The target was a PsbP C-terminal domain-containing protein from Flavobacteriales: MKKITIVFAVVFAQMFFGQRKMLALEINWPEEYEWEVVDKLDKDSIYVRKIIPKGENEKNPSITCQALAIKPPDIYKADFAIKKLKGLPEELTEELPPIKTTVLEKKEESDGFWELFKIENKYHYDYRQDIFQIYSELIYIRQKGNIIYRIYVLVKEKSLSEEFVKKWSKVFKESRLVNE

The starting design was a 76-residue minibinder: MNFVELLSKYMAKGEPFTKEQRRELFEALKKVTMTGTKEEKERALDAVVKALISDAPEDFGFLQFLLENVLDALRD

Here is the predicted structure of the unmutated complex.
């Protein structure tokens, strides 16, 4: 039996002009997973979705994908907005291990740009255990007009294999902007 | 000073957070995530979102880290 699961992209509802309701980045999430949405945030200028494989423990998933869309108040500073949304690692305490960030690819387009990078040996705080856990993530940032998208896949590994990076890079780069 | 008040104070300066300020904010957030009521967690979420969508958040990476922590706490 073949199971096909398609998880649709992050969608903004635009209320300013009535008829321009939706701005979305459609992502064809890999079909080897059946995805479940575990976090949602819908605010006027920020939209967040987090997905994990269905049936996994939400507190300790094997793989996590997240899509963030943000509408900054100033629409003209693409380079500045991308710098902000890359979320460059910053030290929280002296005890945390060093984080490795690698820019993999970037491209400028007439109405925006995109960048693909990875962050390895990154820490996430587990408030339940009051500890930091080590993760690595591949991040795709894309600007179109006044909206910036930050999409990532995160795994509990100190680094990302070349095969993982190649696979997920293709997934993100094949994503499509719709309704704008 | 609670997390929301501290974040508002440091955001108002318009400068990148110092390492000590990030430590203070993180420790204050831990109190909210570990022992806060749902309402306290929701106020923390609103404060972080407001900071993230501000005109020039110099500390987006740190603010996104805070966002992820408070969303995790609200999910539970």
């Amino acid at each position: 039996m073949k199971k096909i699961t398609i998880v649709f992209a992050v969608v903004f509802a635009q209320m300013f002009f009535g008829q321009r309701k939706m701005l979305a980045l459609e992502i064809n999430w890999p079909e080897e997973y059946e995805w479940e949405v575990v976090d949602k945030l819908d605010k006027d200028s920020i939209y967040v979705r987090k997905i994990i494989p269905k049936g996994e423990n939400e507190k300790n998933p094997s793989i996590t994908c997240q899509a963030l869309a943000i509408k900054p108040p100033d629409i003209y500073k693409a380079d500045f907005a991308i710098k902000k949304l890359k979320g460059l690692p910053e030290e929280l305490t002296e005890e945390l291990p060093p984080i490795k960030t690698t820019v993999l690819e970037k491209k400028e387009e007439s109405d925006g740009f995109w960048e693909l990078f990875k962050i390895e040996n990154k820490y996430h705080y587990d408030y339940r255990q009051d500890i930091f856990q080590i993760y690595s993530e591949l991040i795709y940032i894309r600007q179109k007009g006044n909206i910036i998208y930050r999409i990532y896949v995160l795994v509990k590994e100190k680094s990302l294999s070349e095969e993982f990076v190649k696979k997920w890079s293709k997934v993100f780069k094949e994503s499509r902007l719709v309704n704008e | 000073m609670n997390f929301v008040e501290l974040l508002s104070k440091y955001m108002a300066k318009g400068e990148p957070f110092t390492k000590e300020q990030r430590r203070e904010l993180f420790e204050a957030l831990k109190k909210v995530t570990m022992t806060g009521t749902k309402e306290e967690k929701e106020r923390a979420l609103d404060a972080v979102v407001k900071a993230l969508i501000s005109d020039a958040p110099e500390d987006f990476g740190f603010l996104q880290f805070l966002l992820e922590n408070v969303l995790d706490a609200l999910r539970d």

The binder's second, third and fourth helices lay against a site formed mostly by strands and loops. On the target, Tyr125, Tyr127 and Phe132 offered aromatic surface, Ile46, Ile70 and Leu85 offered aliphatic surface, and Asp39, Lys43, Arg128, Asp130 and Arg150 supplied charges. All structures and binding outcomes described here were computed, not measured. Each step edited the parent sequence, the best design up to that point.

## Step 1: R75N

Binder Arg75 formed salt bridges with target Asp39 and Glu58 but also lay near target Lys50 and Arg128. R75N was predicted to be tolerated, with no real change, and was not kept. Asparagine hydrogen-bonded to target Asp39, and relief from the nearby positive charges may have offset the lost bridges.

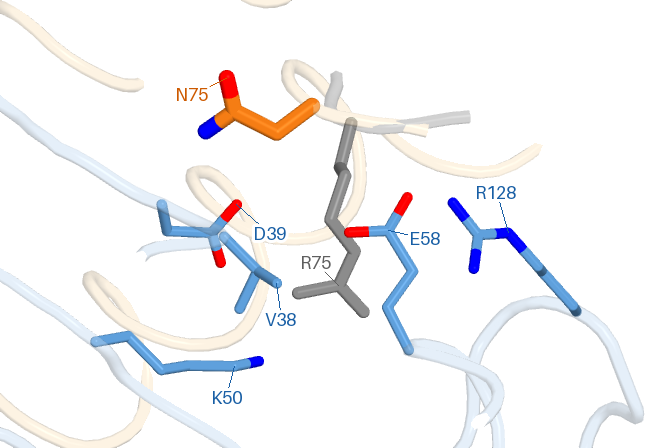
R75N near target Asp39, Lys50, Glu58 and Arg128, with the old side chain gray, the new one orange and target residues blue. The close-ups each come from a single predicted structure, whose polar contacts are dashed; the text goes by what most predictions agree on, which may be fewer bonds.

## Step 2: R22Y/T33V

In helix 2, binder Arg22 paired with target Glu90, and binder Thr33 rested on target Tyr127. The calculation favored R22Y/T33V, which became the parent sequence. The new tyrosine packed on target Pro89, while valine kept the Tyr127 contact. Both plausibly suited these nonpolar rings, though their contributions could not be separated.

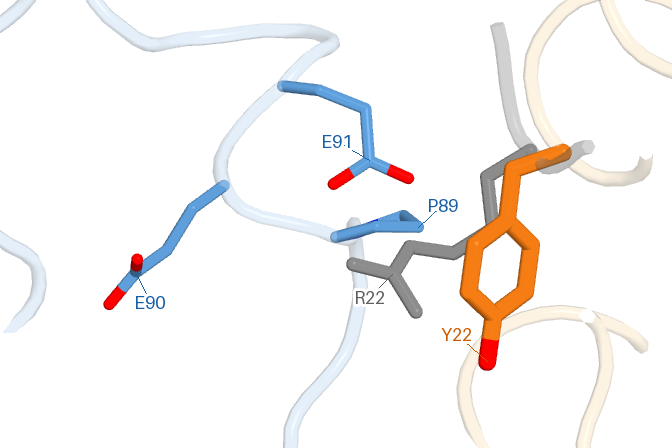
R22Y beside target Pro89, Glu90 and Glu91.

## Step 3: Y22F/F26Y/L45M/P57K

Binder Tyr22 touched target Pro89, and binder Phe26 lay against target Leu92, Tyr125 and Phe132. The binder's Leu45 and Pro57 met target Leu41 and Tyr76, respectively. Predicted binding was essentially unchanged by Y22F/F26Y/L45M/P57K, so the parent sequence stayed. Binder Phe22 retained target Pro89, binder Tyr26 met target Leu92 and Tyr127, the lysine reached target Phe80, and the methionine found no lasting partner. Gains and losses may have canceled.

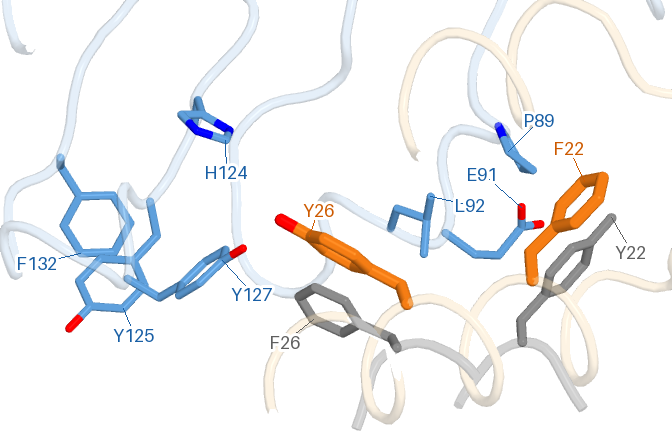
F26Y and Y22F with target Pro89, Leu92, Tyr125, Tyr127 and Phe132.

## Step 4: E58A/F60R

Binder Glu58 formed a salt bridge with target Lys84, and binder Phe60 packed on target Ile70, Lys84 and Leu85. E58A/F60R was predicted to destabilize the complex and was dropped. Alanine lost the bridge, and arginine retained only target Leu85. A charged side chain probably suited this largely nonpolar patch poorly, although either edit could have been responsible.

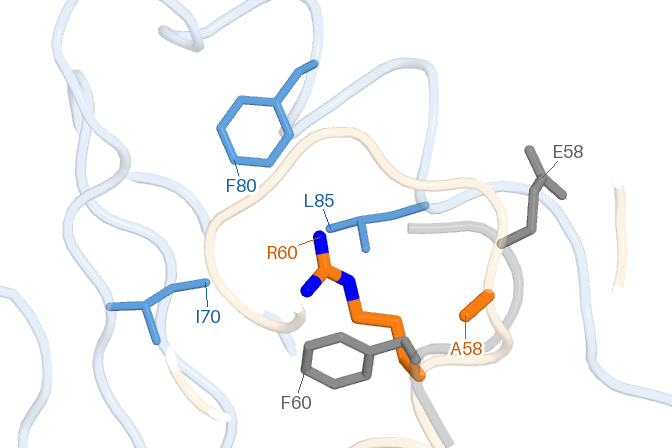
F60R and E58A with target Ile70, Phe80 and Leu85, the old binder laid onto the new pose.

## Step 5: M34R/D72E

Binder Met34 lay on target Tyr127 and Asp130, while binder Asp72 touched target Tyr127 and paired with target Arg128. M34R/D72E was superior by the score and was carried forward. Both new residues preserved those contacts, and the arginine added a hydrogen bond to the backbone of target Tyr127. Longer charged side chains may have fitted this polar loop better.

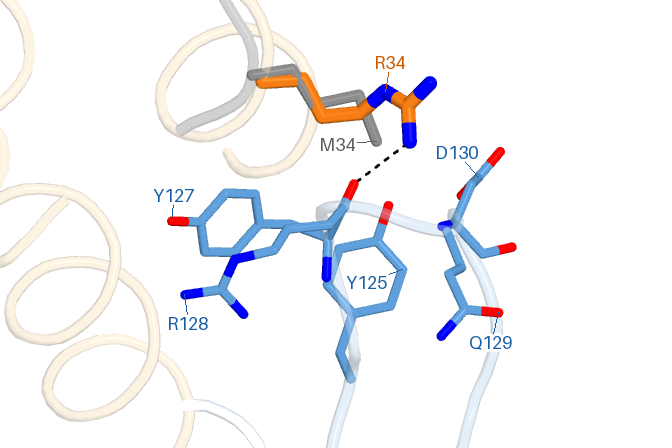
M34R beside target Tyr127, Arg128, Gln129 and Asp130.

## Step 6: I53V/S54N/G61D/E68N

Binder Ile53 touched target Ser45, and binder Ser54 and Gly61 made backbone hydrogen bonds with target Tyr76 and Lys84, respectively. Binder Glu68 hydrogen-bonded to target Gln66 and Tyr152. Predicted binding was stronger with I53V/S54N/G61D/E68N, the next parent sequence.

Binder Asp61 formed a salt bridge with target Arg150 and hydrogen bonds to the backbone of target Lys86 and Gly87. Binder Val53, Asn54 and Asn68 contacted target Ser45, Lys77 and Gln66, respectively. The added carboxylate offered a plausible explanation, but it was never tested alone.

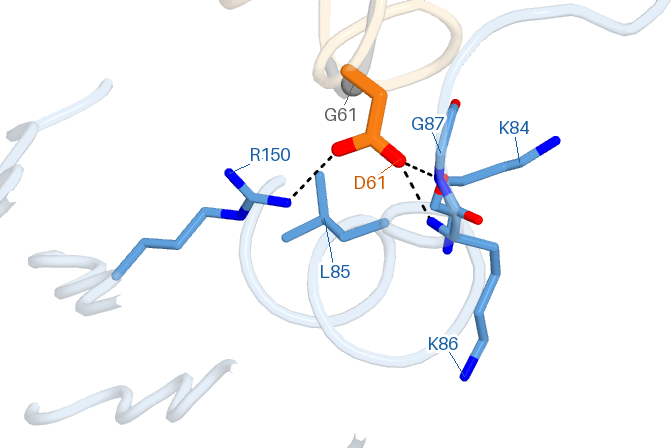
G61D with target Lys84, Leu85, Lys86, Gly87 and Arg150.

## Step 7: R23K/F65T

Binder Arg23 only grazed target Glu91, Leu92 and Glu94, whereas binder Phe65 packed on target Leu88, Tyr125 and Phe132. The calculation disfavored R23K/F65T, and it was discarded. Neither replacement held a steady contact, and binder Phe26 also lost target Tyr125 and Phe132. Threonine was probably too small and polar to sustain this hydrophobic cluster.

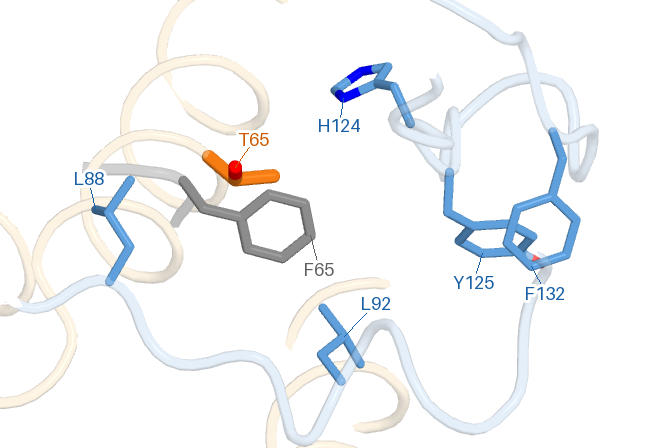
F65T with target Leu88, Leu92, Tyr125 and Phe132.

## Step 8: K19R/Y22I/V33Y/P57F

Binder Lys19 paired with target Glu94, and binder Tyr22 and Val33 rested on target Pro89 and Tyr127, respectively. Binder Pro57 met target Lys77 and Phe80. K19R/Y22I/V33Y/P57F was inferior by the score and was not kept.

The arginine paired with target Glu90, the tyrosine reached target Arg128, and the phenylalanine packed on target Phe80 and Ile148. Isoleucine, however, scarcely reached target Pro89, and binder Asp61 lost its hydrogen bonds to the target backbone. These losses may have outweighed the new contacts.

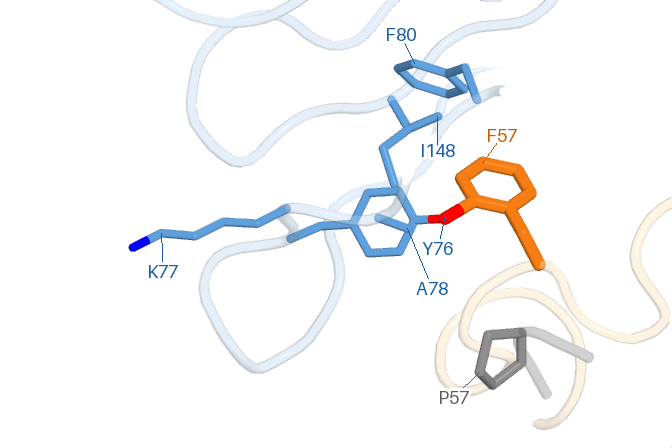
P57F with target Tyr76, Lys77, Phe80 and Ile148.

## Step 9: R75N

In the current parent sequence, binder Arg75 still bridged to target Asp39 and Glu58, and it hydrogen-bonded to the backbone of target Val38 and Glu58. R75N was again neutral in the calculation and was not adopted. Asparagine kept just a hydrogen bond to target Asp39, suggesting that arginine's extensive contacts brought little net benefit.

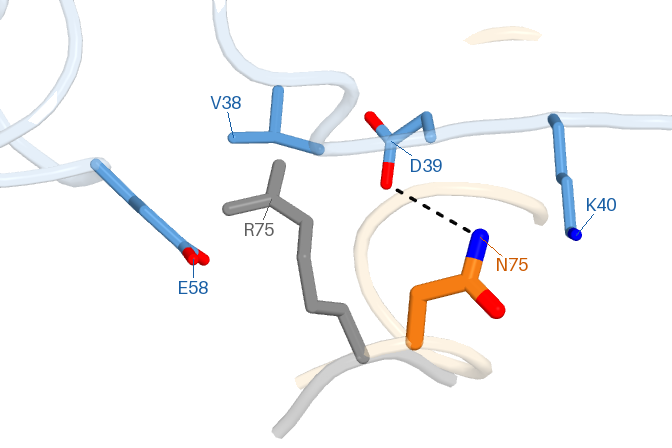
R75N with target Val38, Asp39, Lys40 and Glu58.

## Step 10: A73E

Binder Ala73, near the end of helix 4, sat against target Tyr127. A73E was predicted to be severely damaging and was rejected. Glutamate made no stable contact, and distant packing by binder Tyr22 and Phe26 was lost too. A larger, charged side chain probably could not fit against the ring and displaced the binder.

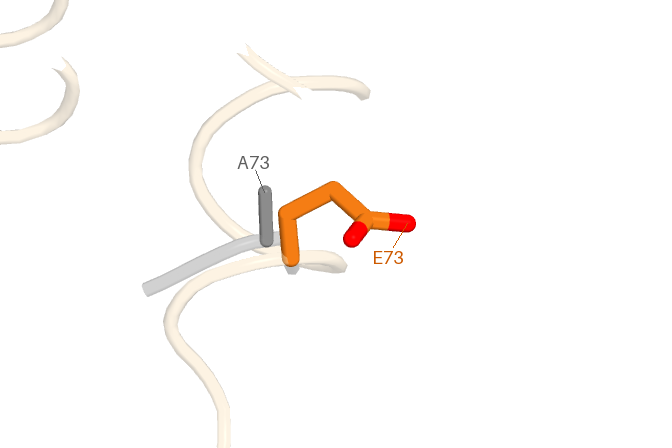
A73E, with the old binder laid onto the new pose and no target residue close enough to draw.

## Step 11: K30E/L67A

Binder Lys30 packed on target Tyr125 and paired with target Asp130, while binder Leu67 brushed target Leu41, Ile46 and Val48. Predicted binding was far weaker with K30E/L67A, which was dropped. The binder could not be placed reliably. Glutamate may have repelled target Asp130, and the smaller alanine may have loosened the binder's own packing.

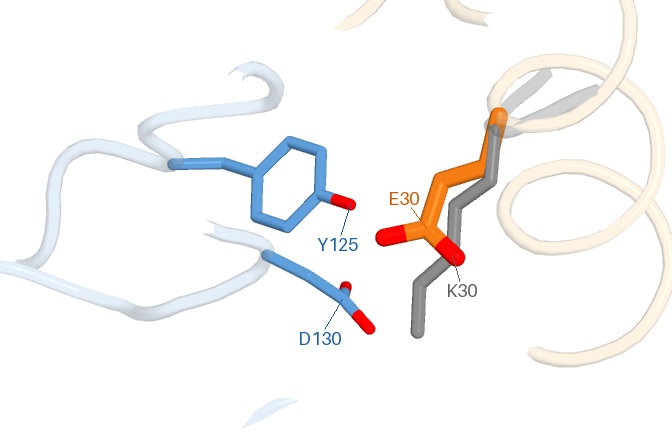
K30E with target Tyr125 and Asp130, the variant laid onto the earlier design's pose.

## Step 12: V33Y/D55W/F60W/R75N

Binder Val33 touched target Tyr127, binder Asp55 skimmed target Lys77, and binder Arg75 bridged to target Asp39 and Glu58. Binder Phe60 nestled among target Leu68, Ile70, Phe80, Leu85 and Arg150. V33Y/D55W/F60W/R75N was strongly disfavored by the calculation and was discarded. No trustworthy binding arrangement emerged. Since R75N alone had been neutral, crowding by one or more of the large rings was the likelier cause.

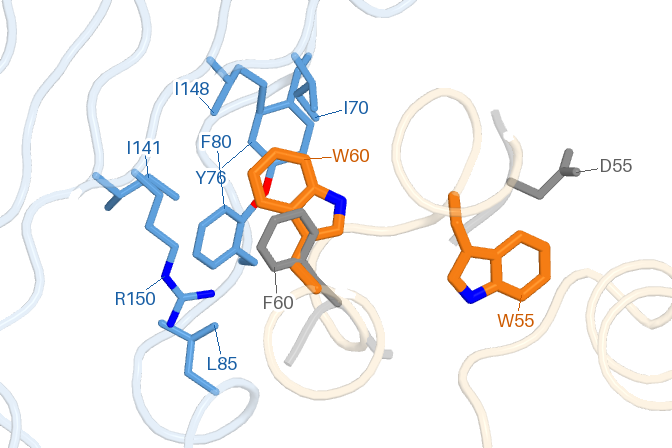
F60W and D55W with target Ile70, Tyr76, Phe80, Leu85 and Arg150.

## Step 13: D55G

Binder Asp55, in the loop before helix 4, made only glancing contact with target Lys77. D55G was predicted to stabilize the complex and gave a new parent sequence. Glycine had no steady partner, but binder Phe17, Tyr22 and Asp59 engaged target Lys86 through a backbone hydrogen bond, packing and a salt bridge, respectively. The benefit was probably indirect, with a more permissive turn letting the helices settle differently.

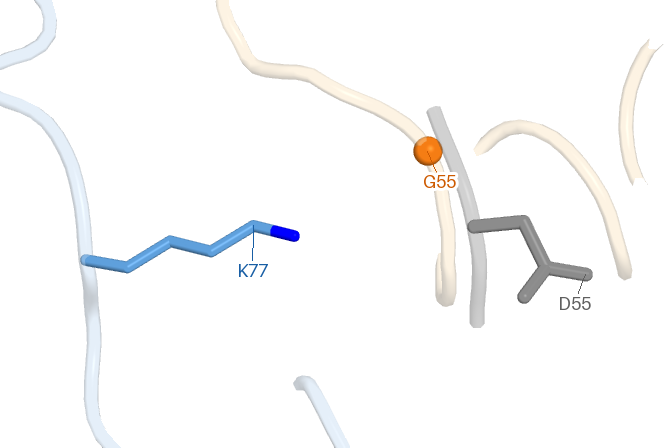
D55G beside target Lys77.

## Step 14: Q64T

Binder Gln64 hydrogen-bonded to target Arg150. Q64T was predicted to be tolerated without improving matters, so the parent sequence stood. Threonine hardly reached target Arg150, while binder Arg34 gained a salt bridge with target Asp130. The hydrogen bond seemed dispensable, or was compensated elsewhere.

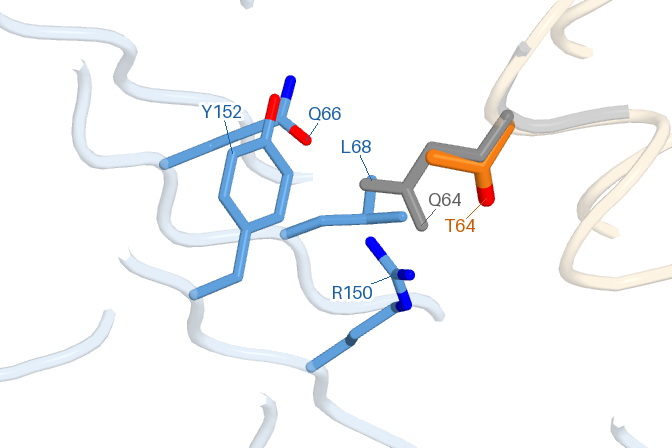
Q64T with target Gln66, Leu68, Arg150 and Tyr152.

## Step 15: D46E

In helix 3, binder Asp46 formed a salt bridge with target Lys43. Predicted binding was weaker with D46E, which was not retained. Glutamate had the same charge yet lost the bridge, suggesting that the pairing depended on aspartate's shorter reach.

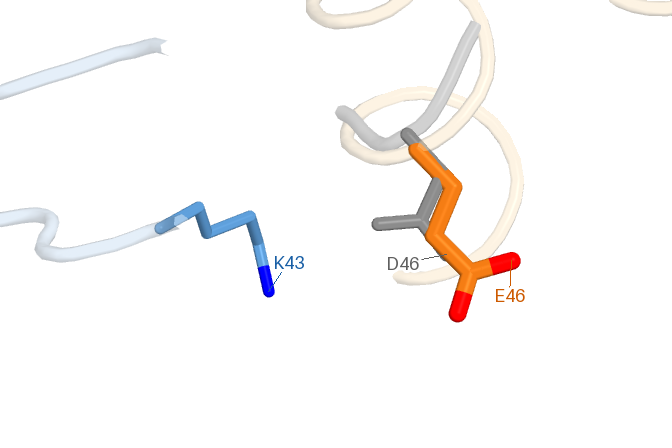
D46E beside target Lys43.

## Step 16: Y22E/D76Y

Binder Tyr22 now packed on target Lys86, and binder Asp76 hydrogen-bonded to target Tyr127 and paired with target Arg128. Y22E/D76Y was predicted to be damaging and was dropped. Glutamate found no regular partner, and the new tyrosine merely brushed target Glu58. Losing either the ring's packing or the terminal salt bridge could have explained the result.

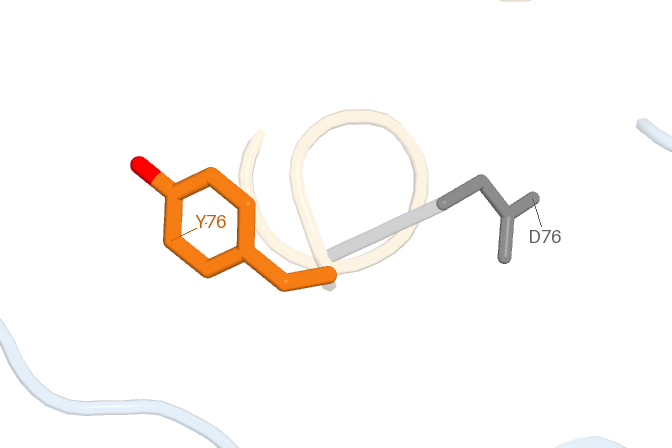
D76Y, with the old binder laid onto the new pose and no target residue near enough to show.

## Step 17: E72A

Binder Glu72 packed on target Tyr127 and Arg128 and formed a salt bridge with the latter. The calculation disfavored E72A, leaving the parent sequence in place. Alanine scarcely reached either residue. Aspartate and glutamate had both made the bridge, so an acid here probably contributed directly.

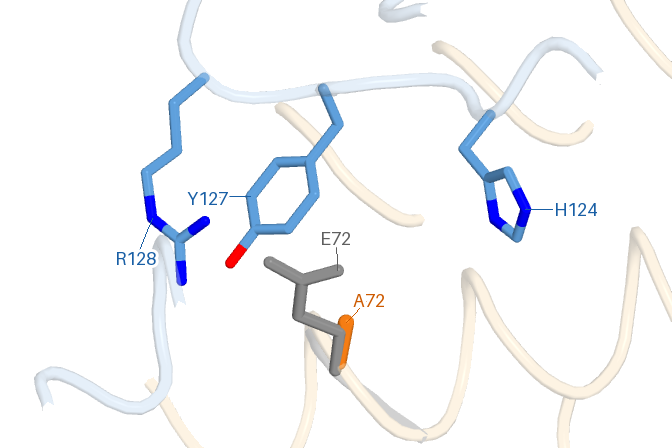
E72A with target His124, Tyr127 and Arg128.

## Step 18: K30F/L45Y/D59Y/N68D

Binder Lys30 and Asp59 paired with target Asp130 and Lys86, respectively. Binder Leu45 grazed target Leu41, and binder Asn68 hydrogen-bonded to target Gln66 and Tyr152. K30F/L45Y/D59Y/N68D was far inferior by the score and was rejected. The model gave no dependable placement. Replacing salt-bridging residues with bulky rings was a plausible cause, but no edit could be singled out.

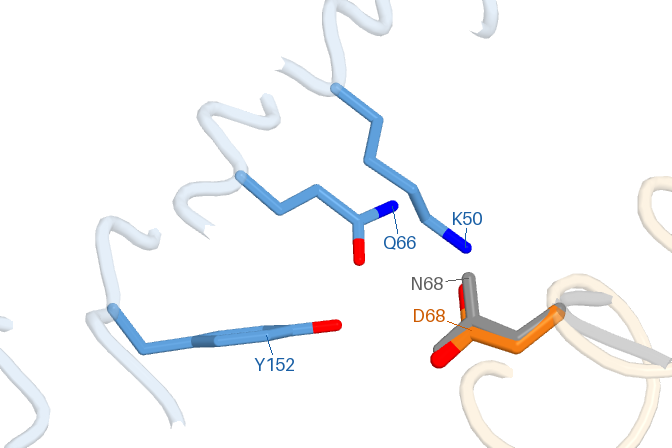
N68D with target Lys50, Gln66 and Tyr152, the variant laid onto the earlier design's pose.

## The resulting design

The best design came from step 13 and carried R22Y/T33V/M34R/I53V/S54N/D55G/G61D/E68N/D72E. Its interface was modelled with confidence, and its predicted binding was far stronger than that of the starting design.

Its sequence was: MNFVELLSKYMAKGEPFTKEQYRELFEALKKVVRTGTKEEKERALDAVVKALVNGAPEDFDFLQFLLNNVLEALRD

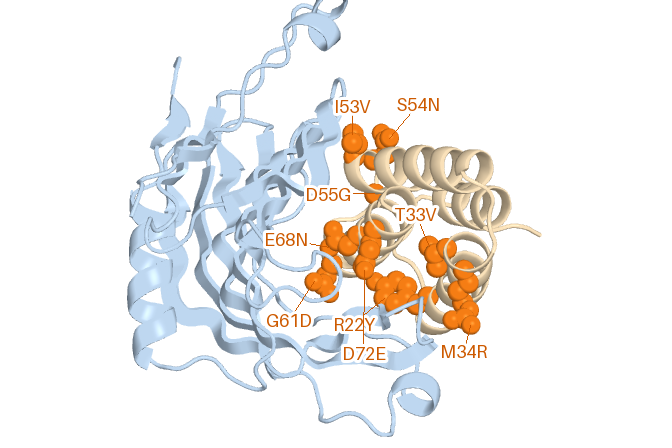
The whole final complex, with the target pale blue, the binder pale orange and side chains that differ from the start as orange spheres.

The predictions favored a hydrophobic center, with binder Phe26 and Phe65 against target Tyr125 and binder Phe60 against target Ile70 and Phe80. Target Tyr127 suited compact nonpolar neighbors, namely binder Val33 and Ala73. An aromatic ring at binder position 22 and glycine in the turn at position 55 completed the preferred shape.

Around this center, the predictions favored matched charges: binder Asp46 for target Lys43, binder Lys30 for target Asp130, and binder Glu72 and Asp76 for target Arg128. The better designs also had arginine at binder position 34, aspartate at 61 and asparagine at 68, though these arrived alongside other edits. Binder positions 64 and 75 accepted smaller polar residues.

The clearest changes to avoid, according to the calculations, were glutamate at binder positions 46 or 73 and alanine at 72. Evidence from combined edits also argued against replacing binder Lys30, Phe60 or Phe65, or placing large rings at binder positions 33 and 55.